# Mutating a minibinder against UPF0235 protein COY05_03170

The target was UPF0235 protein COY05_03170, from unclassified Candidatus Peregrinibacteria.

Target sequence: MTIDKKIIKISIPSSGYLRIKVIPKSQRTEITEILDDKENGPTYKIKIAAPAEKGKANATLIKFLSKELKIQTEKISIISGKTEHLKLVKISA

Starting binder sequence: SNEHQRRARAKIREVSRALLPDDPELHEANRILSGFALDYAQWLDGPDAPPPPGLENISEPDLRRDFAALMSELDRVLRLARARRRAAQ

Predicted structure:
């Protein structure tokens, strides 16, 4: 079965917390997969077109989420995992 | 020593006791925050153990800063849960 291109969308969770796994050094910034875990909920796997170093991937992620969720960058915080690929992101009201 | 794990578990128990049964938003928040907090606490209490997945390269100062932030978020959820419980009485 040939799989057509699929657009994976992200929405603001009611909890206000997003679990994101970042893959840096990619050609395009895009959501590639939703990893679902019954106990932990979804983890969004996101390729980031930026180097991993010195918060460049984090800045790119925040800009991407701002655009995808249509919210100001000031409402997006990386609470945990600023230097790690698995990140906990908070969306403020 | 399991100091950080004890602190995290105690906070998580407080949040769990305060949650109304029909509050899926706060139950999800508690579940997500608890998972992160316990992973960080385990690493802080036993740095000789293999790091949890996703934390392989975190520095000790960053680990401590993130753990404090996670505990602060759990405190916020606890305060909100207690306020909602009072409003429901």
């Amino acid at each position: 079965m040939t799989i057509d291109k699929k657009i994976i969308k992200i929405s603001i969770p009611s909890s206000g917390y997003l679990r994101i796994k970042v893959i840096p050094k990619s050609q395009r910034t895009e959501i590639t997969e939703i990893l679902d875990d019954k106990e932990n909920g979804p983890t969004y796997k996101i390729k980031i077109a930026a180097p991993a170093e010195k918060g460049k991937a984090n800045a790119t992620l925040i800009k991407f989420l701002s655009k995808e969720l249509k919210i100001q960058t000031e409402k997006i915080s990386i609470i945990s995992g600023k230097t790690e690929h698995l990140k906990l992101v908070k969306i403020s009201a | 020593s399991n100091e950080h794990q004890r602190r995290a578990r105690a906070k998580i128990r407080e949040v769990s006791r305060a949650l109304l049964p029909d509050d899926p938003e706060l139950h999800e928040a508690n579940r997500i925050l608890s998972g992160f907090a316990l992973d960080y606490a385990q690493w802080l209490d036993g740095p000789d153990a293999p790091p949890p997945p996703g934390l392989e390269n975190i520095s000790e100062p960053d680990l401590r800063r993130d753990f404090a932030a996670l505990m602060s978020e759990l405190d916020r959820v606890l305060r909100l849960a207690r306020a909602r419980r009072r409003a429901a009485q």

All structures and outcomes here were computed, and none was measured in an experiment.

## Alanine 29 to glutamate

Mutating binder alanine 29 to glutamate was predicted to destabilize the complex severely compared with the parent, the best design so far. Ala29, in helix 2, rested against target Tyr17. Glutamate added contact with target Ser15 and a salt bridge to target Lys90, but binder Glu28, Phe36 and Glu73 lost interactions, suggesting crowding.

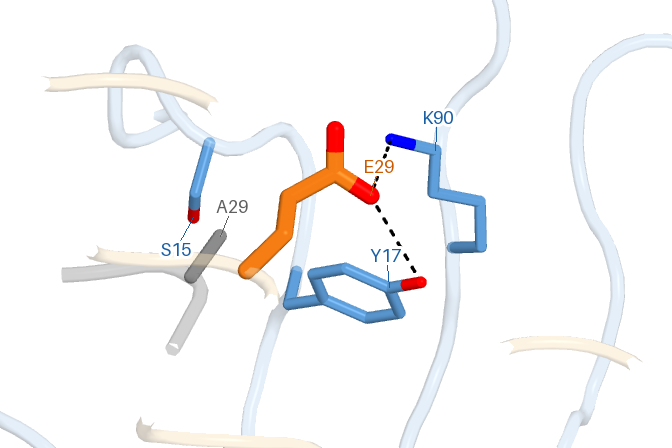
Alanine 29 to glutamate near target Ser15, Tyr17 and Lys90, with the old side chain gray, the new one orange and target residues blue. Each close-up shows one of several predicted models, with close polar atoms joined by dashes; the text goes by what most predictions agree on, which may be fewer bonds.

## Aspartate 66 to asparagine

Changing aspartate 66 to asparagine in helix 3 was predicted to be neutral, so the parent stayed. Aspartate touched target Ser80 and hydrogen-bonded to the target's Gly81 backbone, whereas asparagine only grazed target Ile79. Binder Glu28 and Ile58 lost hydrogen bonds, while binder Arg31 reached target Asn40.

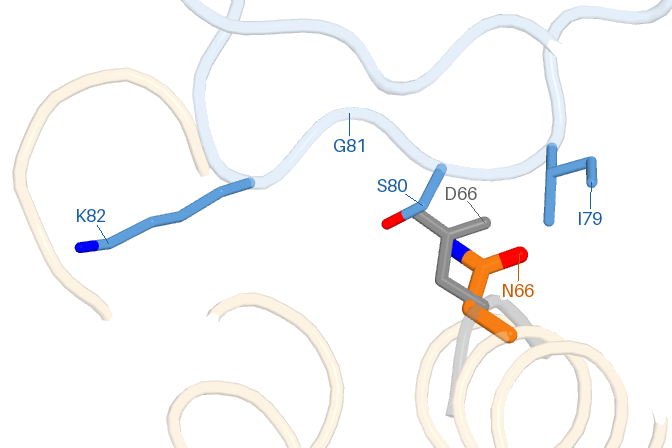
Aspartate 66 to asparagine, with target Ile79, Ser80, Gly81 and Lys82.

## Alanine 29 to glutamine

The alanine 29 to glutamine mutant was predicted to bind far worse. It could not be placed reliably on the target. Glutamine is uncharged but about as large as glutamate, which pointed to size as the problem beside target Tyr17.

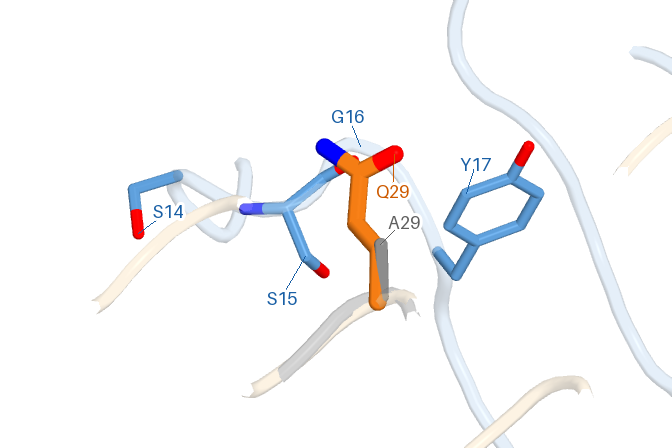
Alanine 29 to glutamine, laid onto the parent's pose, with target Ser14, Ser15, Gly16 and Tyr17.

## Alanine 29 to isoleucine

Swapping alanine 29 for isoleucine was expected to reduce affinity sharply. Isoleucine touched target Ser15 as well as Tyr17, but binder Glu28 and Tyr40 lost hydrogen bonds and binder Glu73 no longer lay against the target's Tyr17 ring. Apparently even hydrophobic bulk did not fit, and alanine stayed.

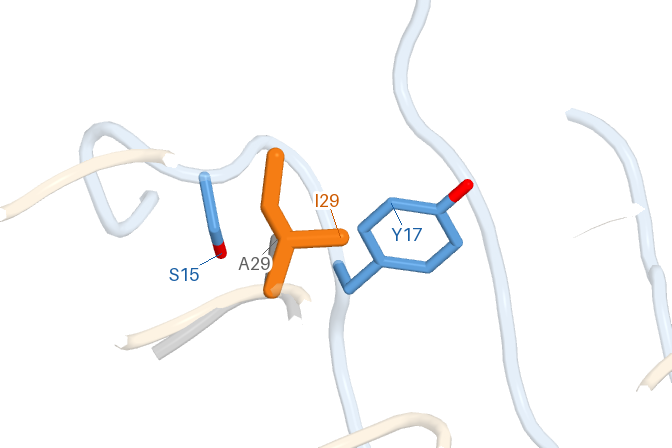
Alanine 29 to isoleucine, with target Ser15 and Tyr17.

## Isoleucine 32 to tryptophan

Mutating isoleucine 32 to tryptophan was predicted to be strongly deleterious. Ile32, a helical turn beyond Ala29, also leaned on target Tyr17. The mutant had no dependable binding pose, perhaps because the large indole ring could not be accommodated.

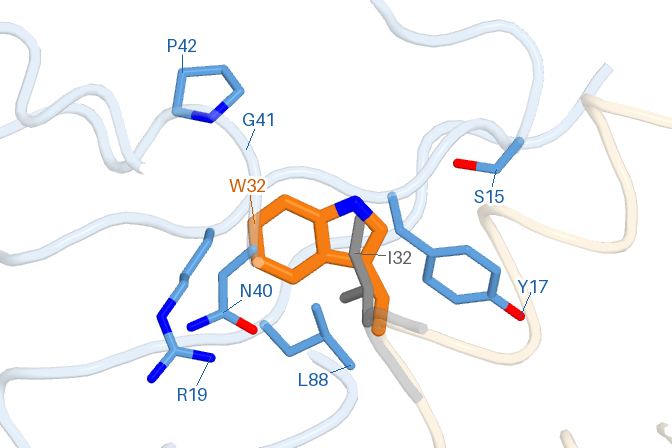
Isoleucine 32 to tryptophan, with target Ser15, Tyr17, Arg19, Asn40, Gly41, Pro42 and Leu88.

## Asparagine 57 to histidine and isoleucine 58 to proline

Together, asparagine 57 to histidine and isoleucine 58 to proline were predicted to stabilize the complex, and this mutant became the parent. In the binder's loop, Asn57 had brushed target Glu84, while Ile58 lay against it and made a backbone hydrogen bond to it. Neither replacement kept a consistent contact here, leaving the gain unexplained. Proline may have stiffened the loop, but neither mutation was tested alone.

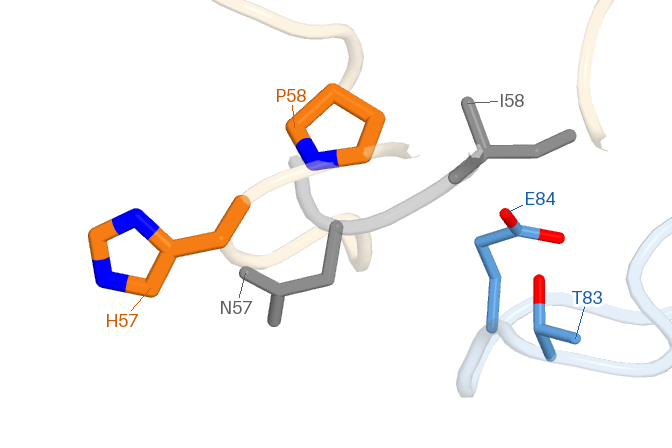
Asparagine 57 to histidine and isoleucine 58 to proline, with target Thr83 and Glu84.

## Arginine 76 to alanine

Trimming arginine 76 to alanine was expected to enhance affinity, and the mutation was carried forward. This helix 3 arginine hydrogen-bonded to target Tyr17 but brought its positive charge close to target Lys90. Alanine made no lasting contact, and binder Ile32 gained one with target Arg19. Relief of repulsion plausibly outweighed the hydrogen bonds lost here and at binder Glu28 and Arg31.

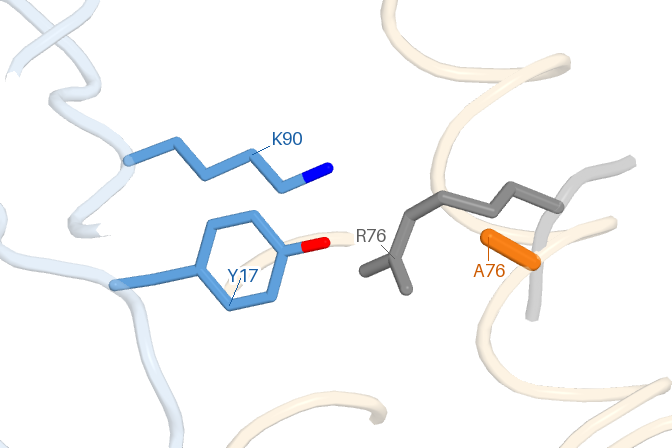
Arginine 76 to alanine, with target Tyr17 and Lys90.

## Leucine 70 to isoleucine

With leucine 70 changed to isoleucine, the binder was predicted to bind better, giving a new parent. Both side chains sat against target Ser80 from helix 3. Binder Leu33 gained contact with target Leu88, while binder Ile32 left target Arg19. Isoleucine branches closer to the backbone, which may have let the neighboring hydrophobic residues settle more snugly.

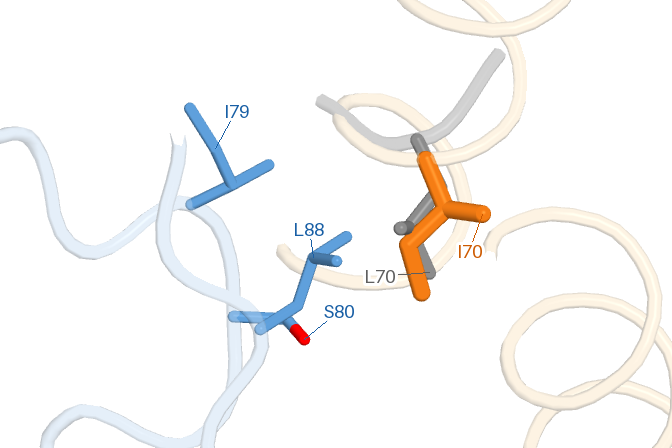
Leucine 70 to isoleucine, with target Ile79, Ser80 and Leu88.

## Alanine 29 to serine and isoleucine 32 to leucine

Pairing alanine 29 to serine with isoleucine 32 to leucine was predicted to destabilize the complex greatly. Both positions still touched target Tyr17, though binder Arg31 lost its hydrogen bond to the target's Lys38 backbone. That hardly explained so large a drop, and neither mutation could be blamed individually.

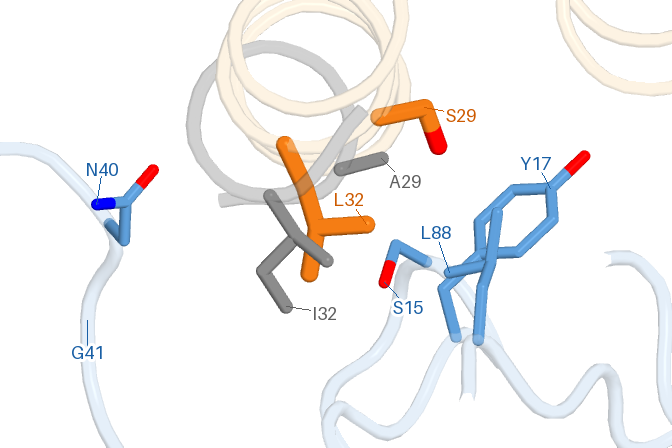
Alanine 29 to serine and isoleucine 32 to leucine, with target Ser15, Tyr17, Asn40, Gly41 and Leu88.

## Asparagine 30 to histidine

Replacing asparagine 30 with histidine was predicted to leave affinity about the same, and it was not kept. Although next to binder Ala29 in helix 2, this position had no persistent target contact with either side chain.

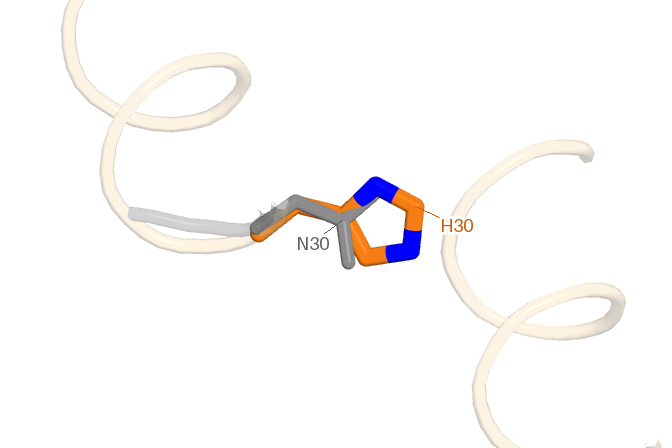
Asparagine 30 to histidine, with no target residue near enough to draw.

## Glutamate 56 to proline and proline 58 to serine

The combination of glutamate 56 to proline and proline 58 to serine was predicted to be neutral, leaving the parent in place. In this parent's model, Glu56 made a backbone hydrogen bond to target Glu84, and Pro58 touched the same residue. Both interactions vanished, as did binder Leu55's contact there, suggesting that these loop contacts contributed little.

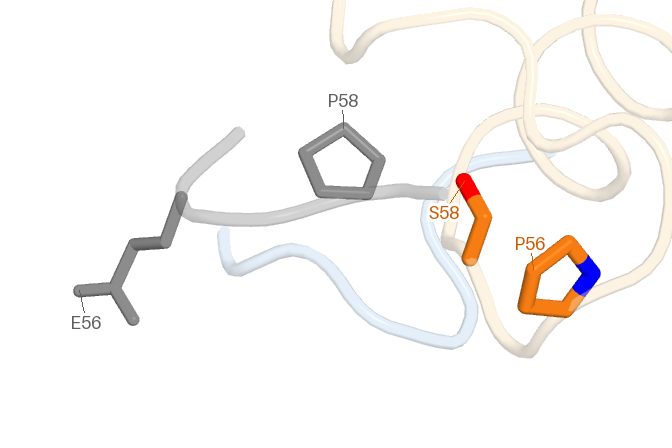
Glutamate 56 to proline and proline 58 to serine, with the old binder laid onto the new pose and no target residue near enough to draw.

## Glutamate 73 to arginine

Mutating glutamate 73 to arginine was expected to reduce affinity drastically. From helix 3, glutamate hydrogen-bonded to target Tyr17, formed a salt bridge with target Lys90 and touched target Ile79. Arginine retained only the Ile79 contact. Reversing the charge probably turned attraction to the lysine into repulsion.

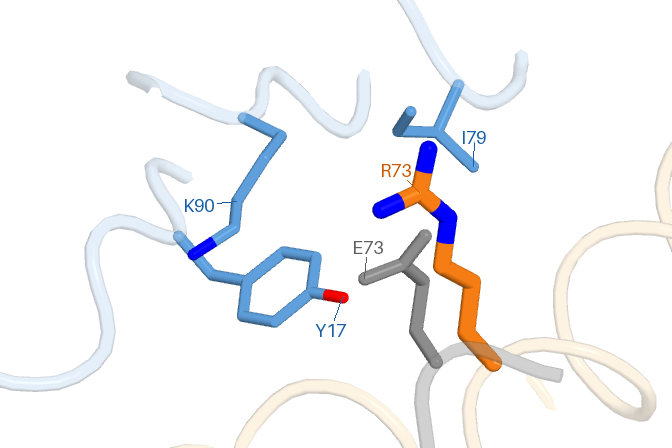
Glutamate 73 to arginine, with target Tyr17, Ile79 and Lys90.

## Leucine 33 to lysine

The leucine 33 to lysine mutant was predicted to bind much worse. Leu33, in helix 2, nestled against target Tyr17 and Leu88, whereas the mutant yielded no trustworthy pose. Putting a charge into this hydrophobic patch was probably costly.

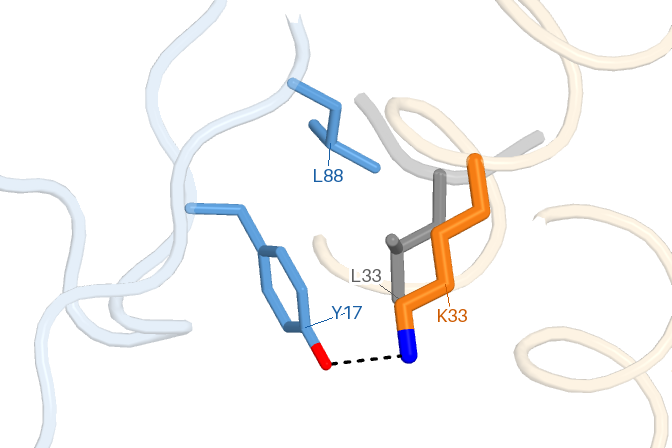
Leucine 33 to lysine, with target Tyr17 and Leu88.

## Aspartate 66 to asparagine in the newer parent

Aspartate 66 to asparagine was again predicted to be neutral and was not retained. This time asparagine preserved both the contact with target Ser80 and the hydrogen bond to the target's Gly81 backbone, while binder Tyr40 shifted its hydrogen bond from Gly81 to Ser80. Negative charge appeared unnecessary here.

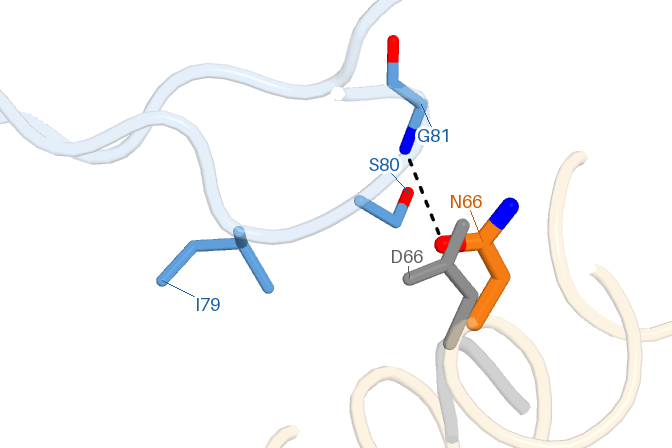
Aspartate 66 to asparagine, with target Ile79, Ser80 and Gly81.

## Tryptophan 43 to arginine

Changing tryptophan 43 to arginine was predicted to be beneficial, and the mutant took over as parent. The helix 2 tryptophan had no stable target contact, but arginine formed a salt bridge with target Glu84, a likely source of the gain. Nearby, binder Leu55 left Glu84 and binder Glu56 met target Lys54.

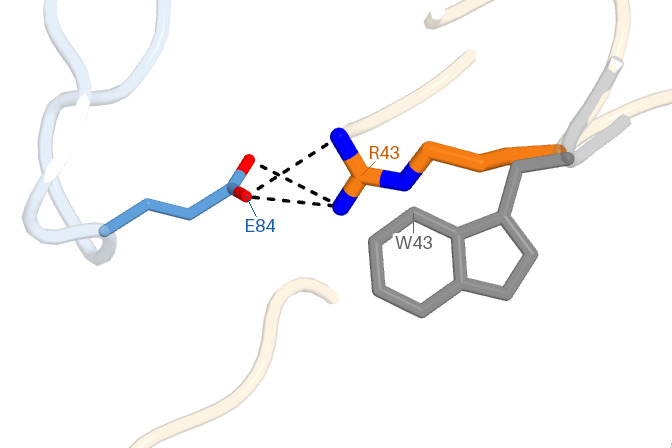
Tryptophan 43 to arginine, with target Glu84.

## Glutamate 73 to arginine alongside Arg43

In this parent, glutamate 73 to arginine was predicted to destabilize the complex, though less severely than before. Arginine lay against target Tyr17 and Ile79, but lost the hydrogen bond to Tyr17 and the salt bridge to target Lys90. Packing apparently could not replace those polar interactions, so glutamate stayed.

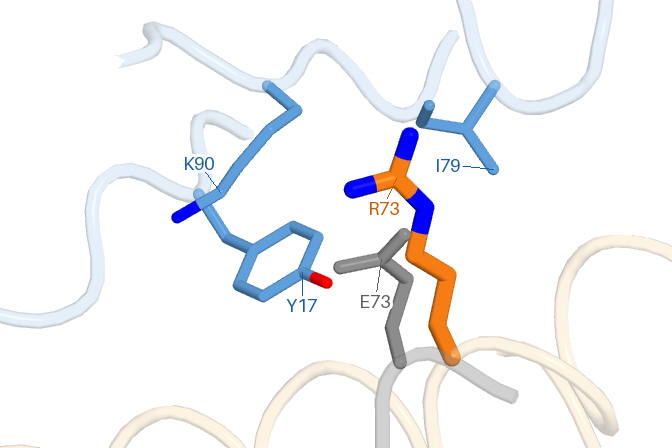
Glutamate 73 to arginine, with target Tyr17, Ile79 and Lys90.

## Leucine 33 to lysine and proline 58 to asparagine

Combining leucine 33 to lysine with proline 58 to asparagine was predicted to be highly deleterious. Leu33 had touched target Tyr17 and Leu88, and Pro58 target Glu84, but the mutant's placement was uncertain. Lysine alone had behaved similarly, making it the likelier cause.

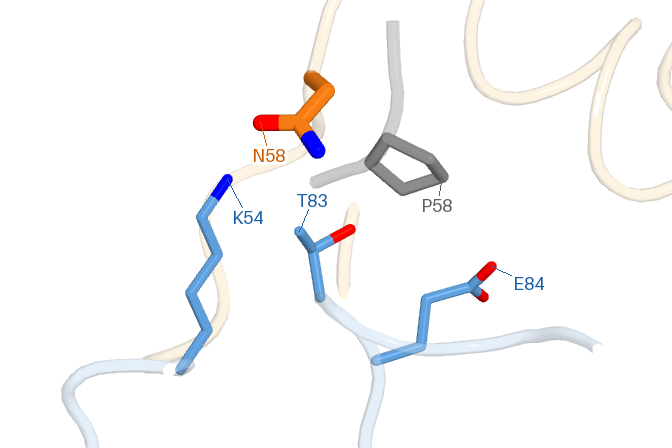
Proline 58 to asparagine, laid onto the parent's pose, with target Lys54, Thr83 and Glu84.

## Glutamate 28 to methionine

Mutating glutamate 28 to methionine was expected to have little effect on affinity, and it was not adopted. Methionine kept this helix 2 position's contact with target Ser15 and also reached target Pro42. Extra hydrophobic contact with these target loops seemed to add little.

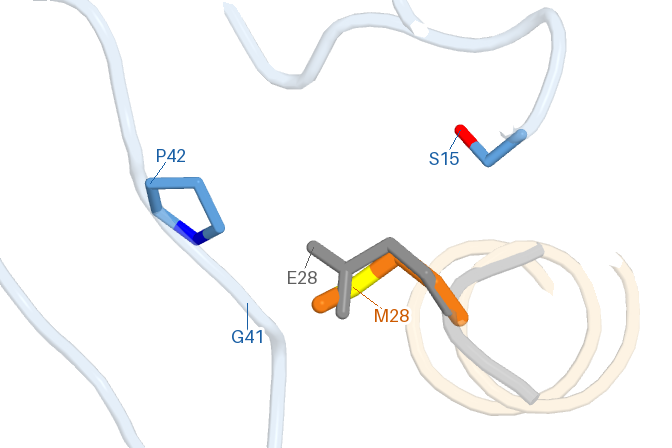
Glutamate 28 to methionine, with target Ser15, Gly41 and Pro42.

## The final design

The best design carried Arg43, His57, Pro58, Ile70 and Ala76. It was predicted to bind far better than the starting binder, with a confidently modelled interface.

Final sequence: SNEHQRRARAKIREVSRALLPDDPELHEANRILSGFALDYAQRLDGPDAPPPPGLEHPSEPDLRRDFAAIMSELDAVLRLARARRRAAQ

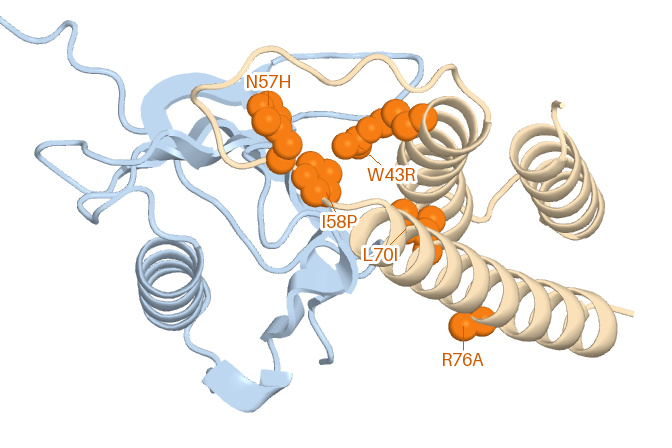
The final complex, with the target pale blue, the binder pale orange and the side chains that differ from the start as orange spheres.

## What this target wants

The predictions favored a close hydrophobic fit around target Tyr17 and Leu88, with a small alanine at binder position 29, isoleucine at 32 and leucine at 33. Binder Phe36 extended this patch across target Arg19, Leu86, Lys87 and Leu88, and binder Tyr40 hydrogen-bonded to target Gly81 and Glu84, though neither binder residue was varied. Against target Ser80, isoleucine was preferred to leucine at binder position 70, while position 66 accepted aspartate or asparagine.

Around this core, the predictions favored complementary charges: binder Glu73 facing target Lys90 and hydrogen-bonding to target Tyr17, and binder Arg43 facing target Glu84. Binder positions 28 and 30 tolerated the changes tried, and the loop did best with His57 and Pro58 together. The predictions argued against bulk at binder position 29, tryptophan at 32, lysine at 33, and positive charge at 73 or 76, beside the target's Lys90.